How can a nanobody hold on to a site where greasy side chains and exposed strand backbone lie among charged residues? This is the problem posed by the competence protein ComK from Bacillaceae: a binder must cover nonpolar surface while leaving partners for the polar groups it buries. All structures and binding effects here are computed estimates, untested by experiment.

Target sequence: MLLKNYFINENTILLTGIHGHHGQLQTLVIETGKTFRVNNTAEQILNNSLKKMGTTLRGALDHAKANLGNMNMCPIKMNSQVGLYLFPSKSPKRPDCVWFSLIHVKGAKGLGKNKTKVLLSHGHSIIVDCTIASFKTKLHRAFKLRKMIAENEHCPITFYLEPKSDKIIRESEQKDLNMLNDDQKDISSGQNEN

Starting nanobody: QVQLVESGGGSVQAGGSLRLSCAASGSTSSVFSYGWFRQAPGKEREGVAALMPEVDLTYYADSVKGRFTVSLDNAKNTVYLQMNSLKPEDTALYYCAAVDAVPTRPLRPDFYAYWGQGTQVTVSA

Residues are numbered sequentially along each chain, without an antibody numbering scheme. Each mutant is made from, and compared with, the best design so far. Mutations are dropped unless noted.

## Mutant 1

Problem: Could F111K cost the binder some of its grip?

Solution: Yes, the predicted grip loosens sharply. Phe111, in the binder's CDR3 loop, rests against target Lys115, Ile127 and Asp129. With lysine, no reliable pose emerges, perhaps because a positive charge replaces a nonpolar ring beside Lys115.

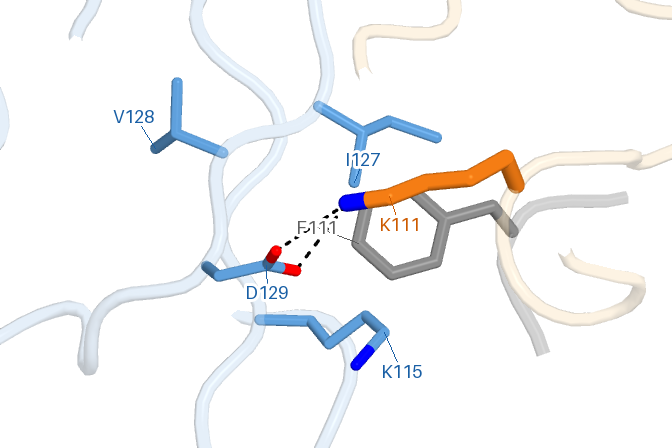
F111K near target Lys115, Ile127 and Asp129, with the old side chain gray, the new one orange and target residues blue. Dashes in these pictures mark polar contacts in a single prediction; the description keeps to bonds found in a majority of the models.

## Mutant 2

Problem: Does T104V make this a better binder?

Solution: Yes, it is predicted to, and it is carried forward. In CDR3, valine gives up threonine's side-chain hydrogen bond to target Ile127 but keeps the backbone bond, and packs against Ile127 as well as Ile126 and Val128. Nonpolar contact apparently outweighs both the hydroxyl and a lost salt bridge from binder Arg108 to target Asp129.

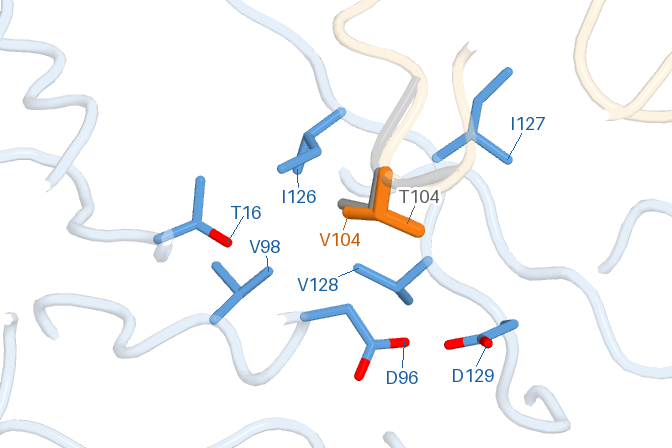
T104V beside target Ile126, Ile127 and Val128.

## Mutant 3

Problem: Does D100G do anything to binding at all?

Solution: Yes, it weakens predicted binding. Asp100 in CDR3 forms a salt bridge with target Lys117, whereas glycine only grazes Ser125. The missing charge pair is the likely cause.

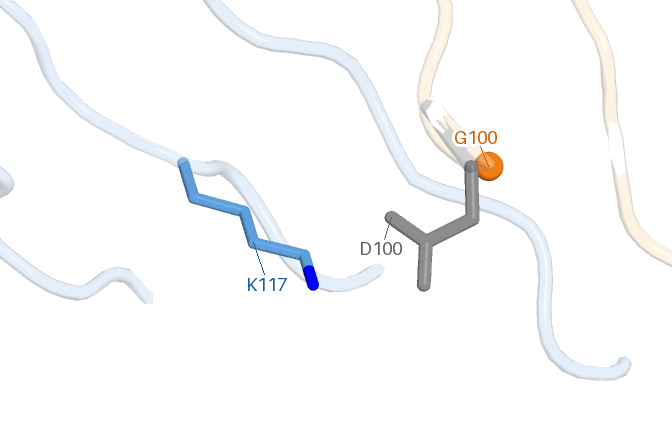
D100G beside target Lys117.

## Mutant 4

Problem: Is L57G+V104E a gain, a loss or neutral for binding?

Solution: A large predicted loss, with no dependable pose. Glycine removes the CDR2 leucine that lies against target Ile18 and Arg37, while glutamate puts charge where valine meets the nonpolar target strand. Either could be responsible.

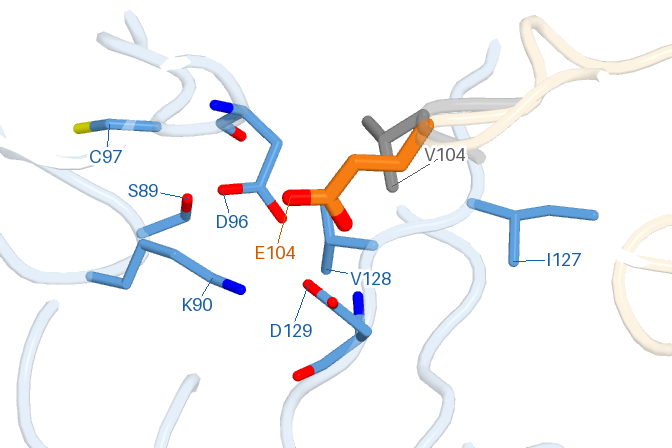
V104E near target Asp96, Val128 and Asp129, with the mutant laid onto the earlier pose.

## Mutant 5

Problem: After L57V+D110W, how well does this binder bind?

Solution: Probably far less well; the model cannot place it convincingly. Valine shortens the side chain reaching target Ile18 and Arg37, and tryptophan cannot reproduce the salt bridge from CDR3's Asp110 to target Lys115. Their effects cannot be separated.

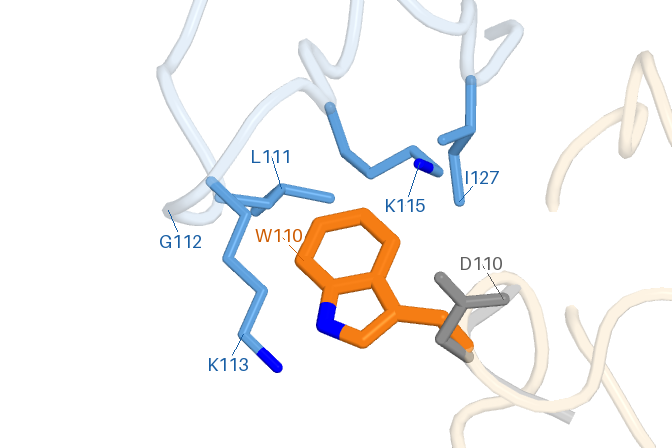
D110W near target Lys113, Lys115 and Ile127.

## Mutant 6

Problem: What is the expected affinity change for D110Y?

Solution: A large predicted decrease. Tyrosine still lies against target Lys115 but forms no salt bridge, and binder Phe111 loses contact with target Asp129. Packing seems a poor substitute for charge here.

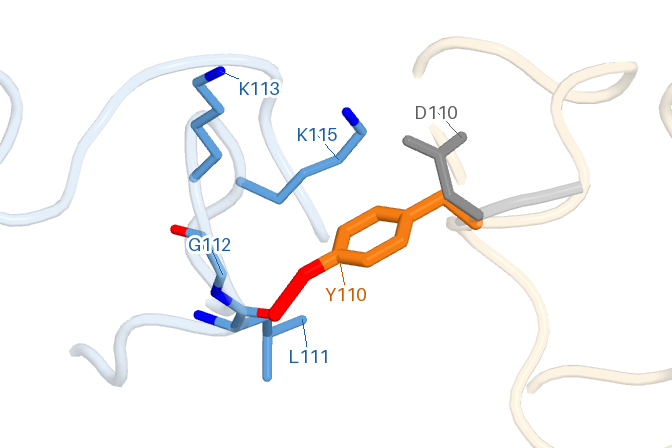
D110Y near target Lys113 and Lys115.

## Mutant 7

Problem: Could E54T cost the binder some grip?

Solution: Yes, the modelled grip loosens. Glutamate and threonine at this CDR2 position both just brush target Thr35, so the contacts do not explain it.

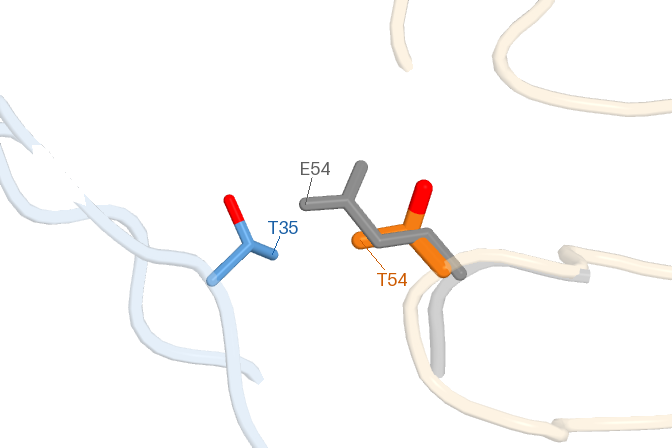
E54T beside target Thr35.

## Mutant 8

Problem: Does F32Y make this a better binder?

Solution: No, a worse one, by prediction. Phe32 in CDR1 lightly touches target Leu28 and Thr35, while tyrosine holds no lasting contact. Its hydroxyl may suit this partly nonpolar spot poorly.

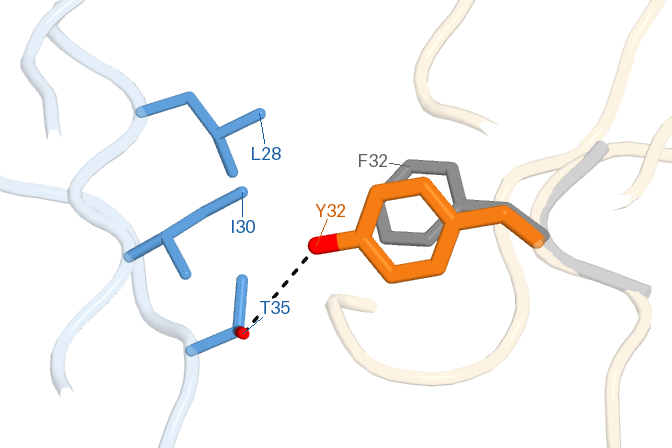
F32Y near target Leu28, Ile30 and Thr35.

## Mutant 9

Problem: Does E54P+V104I affect binding at all?

Solution: Yes, it greatly weakens predicted binding. Proline still skims target Thr35, but Ile104 sits against Asp96 and Val128, without valine's backbone bond to Ile127. New packing by binder Phe32, Leu57 and Val102 does not compensate. The pose may have shifted, through either mutation.

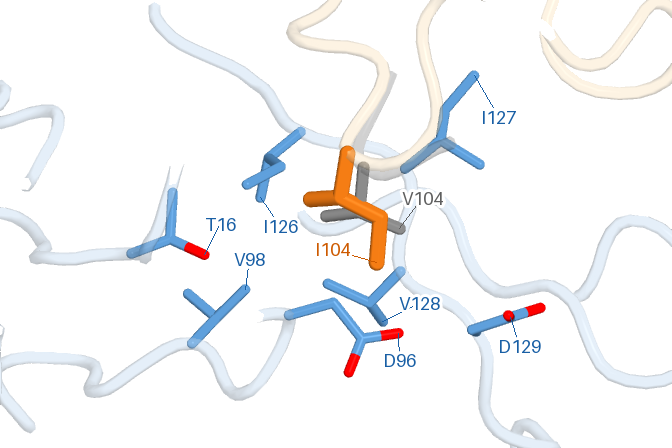
V104I near target Asp96, Ile127 and Val128.

## Mutant 10

Problem: Is M52W a gain, a loss or neutral?

Solution: A predicted gain, and it is carried forward. Met52 in CDR2 makes no consistent target contact, whereas tryptophan reaches Ile18. Its broad ring probably covers nonpolar surface that methionine leaves unused.

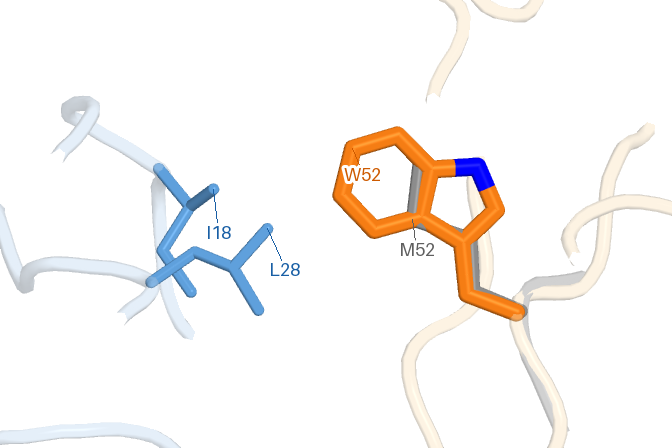
M52W near target Ile18 and Leu28.

## Mutant 11

Problem: After V104I+F111M, how well does this binder bind?

Solution: Probably about as well as before, so the best design so far stands. Ile104 keeps the backbone bond to target Ile127, leaves Ile126 and adds Thr16, Val98 and Asp129. Met111 retains only Ile127 of phenylalanine's partners, and binder Asp56 gains a backbone hydrogen bond with target His21. Gains and losses may cancel.

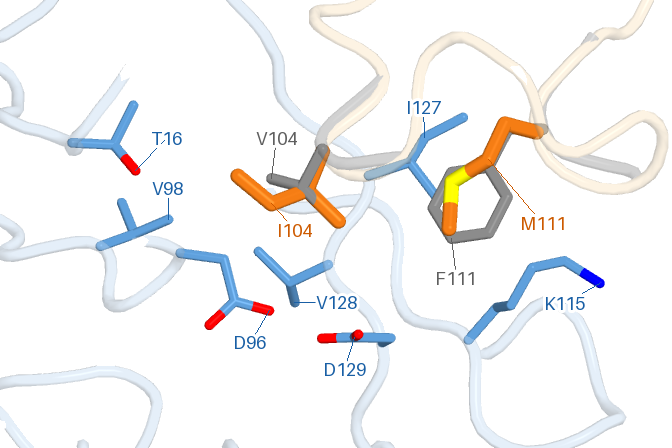
V104I+F111M near target Val98, Lys115, Ile127 and Asp129.

## Mutant 12

Problem: What affinity change is expected for V55I?

Solution: A steep predicted decrease, with no trustworthy pose. Val55 in CDR2 nestles among target Leu28, Thr35, Phe36 and Arg37, with a backbone hydrogen bond to Arg37. There may be no room for another carbon.

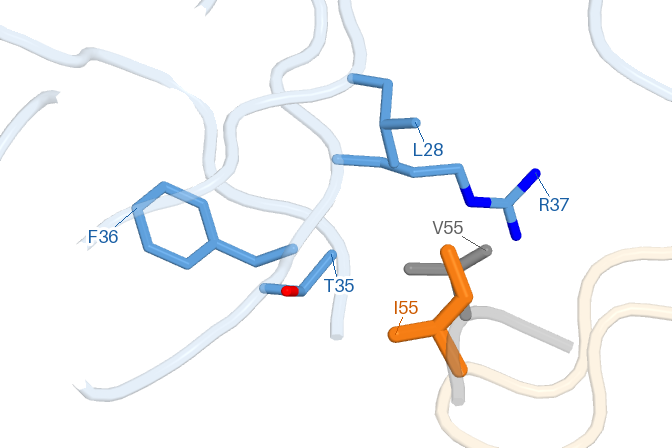
V55I among target Leu28, Thr35, Phe36 and Arg37.

## Mutant 13

Problem: Could V55E+A101H cost the binder some grip?

Solution: Yes, the predicted grip loosens greatly, and the pose becomes uncertain. Glutamate brings charge into Val55's niche, and histidine adds bulk where CDR3's Ala101 lies against target Ser125, Ile126 and Ile127. Either might disrupt the fit.

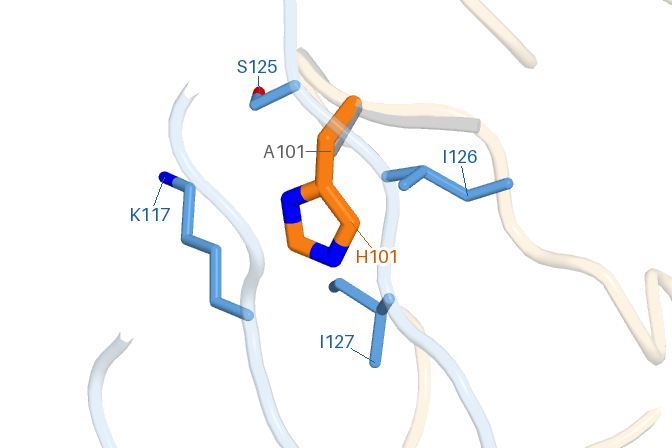
A101H near target Ser125, Ile126 and Ile127, with the mutant laid onto the earlier pose.

## Mutant 14

Problem: Does E54Y+D56L make this a better binder?

Solution: No, it is predicted to be much worse. Tyrosine loses the contact that Glu54 now makes with target Thr35. Asp56, also in CDR2, grazes target His21 and Arg37, but leucine grazes only His21, while binder Leu57 gains contact with Arg37. Removing two negative charges near an arginine may matter, though neither mutation is isolated.

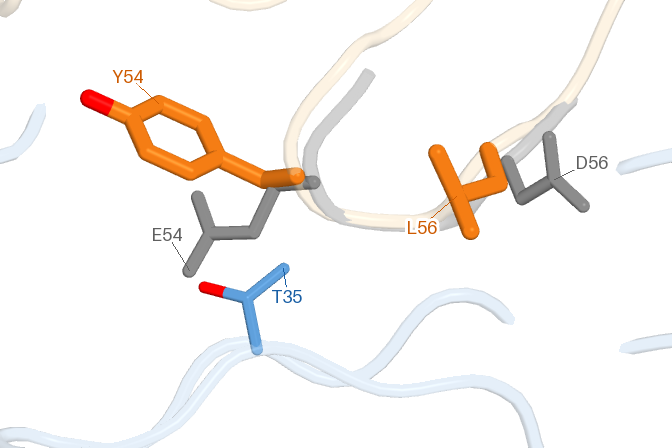
E54Y+D56L with target Thr35.

## Mutant 15

Problem: Does V102I do anything to binding?

Solution: Yes, it severely weakens predicted binding, leaving no credible pose. Val102 in CDR3 pairs its backbone with target Ser125 and Ile127 and leans on Ile126. A longer side chain may pry those strands apart.

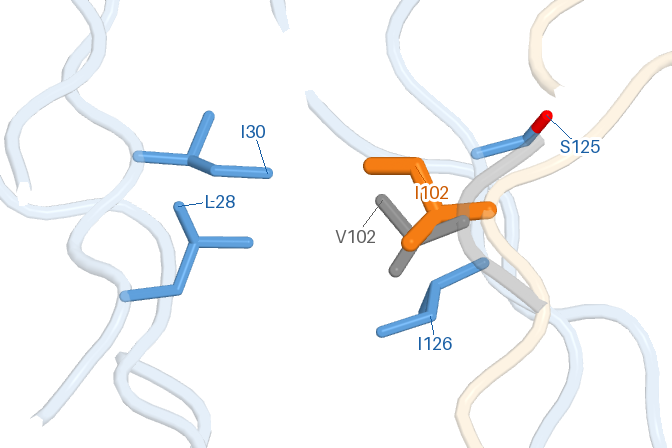
V102I near target Leu28, Ile30, Ser125 and Ile126.

## Mutant 16

Problem: Is Y59D a gain, a loss or neutral?

Solution: A large predicted loss, without a settled pose. Tyr59 in CDR2 only skims target Ile18, too little to explain this. The ring might support the binder's own loops.

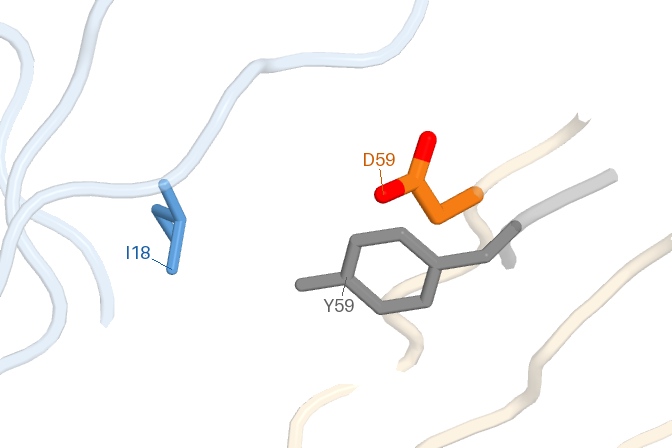
Y59D near target Ile18.

## Mutant 17

Problem: After E54A+L57N, how well does this binder bind?

Solution: Probably better than before, and both mutations are kept. Asn57 trades leucine's packing on target Ile18 for hydrogen bonds to Arg37 and the His19 backbone, while Ala54 touches Thr35 more lightly than glutamate does. Binder Phe32 gains packing on target Leu28, and binder Asp100 loses a backbone bond with Ser125. The new hydrogen bonds plausibly help, but neither mutation is tested alone.

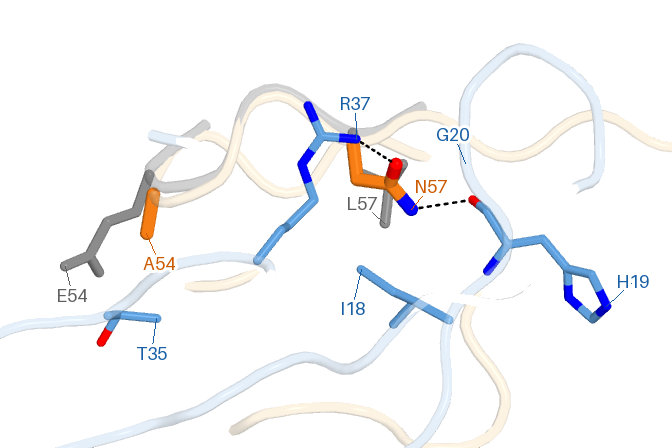
E54A+L57N near target Ile18, His19, Thr35 and Arg37.

## What this target wants

The best design overall carries M52W+E54A+L57N+T104V. It is predicted to bind far better than the start, with a confidently modelled interface.

Final nanobody: QVQLVESGGGSVQAGGSLRLSCAASGSTSSVFSYGWFRQAPGKEREGVAALWPAVDNTYYADSVKGRFTVSLDNAKNTVYLQMNSLKPEDTALYYCAAVDAVPVRPLRPDFYAYWGQGTQVTVSA

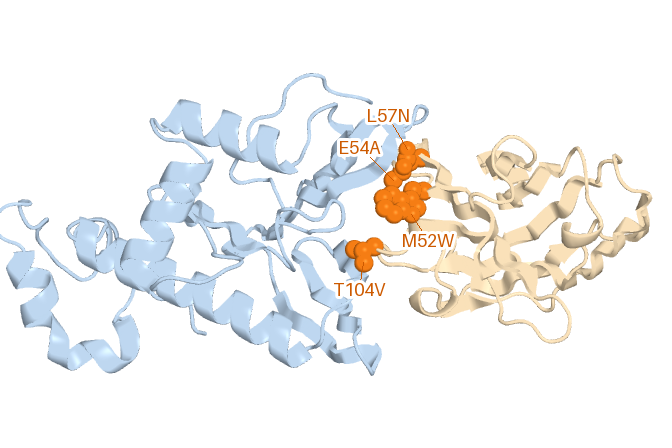
The final complex, with the target pale blue, the binder pale orange and side chains that differ from the start as orange spheres.

The predictions favor a CDR3 that pairs its backbone with the target strand from Ser125 to Ile127, using compact nonpolar side chains at binder Ala101, Val102 and Val104. Around it, they favor acidic Asp100 and Asp110 facing target Lys117 and Lys115, and Phe111 covering target Ile127. Binder Arg105 also bridges to target Asp96 and Asp129, though it is never varied.

On the neighboring patch, they favor binder Trp52 over target Ile18 and Leu28, Phe32 against Leu28, a snug Val55, and Tyr59 retained. Small Ala54 and hydrogen-bonding Asn57 are supported as a pair.

They argue against enlarging binder Val55 or Val102 even by one carbon, removing the acids at 100 or 110, adding a hydroxyl at 32, or replacing the rings at 59 and 111 with charged side chains.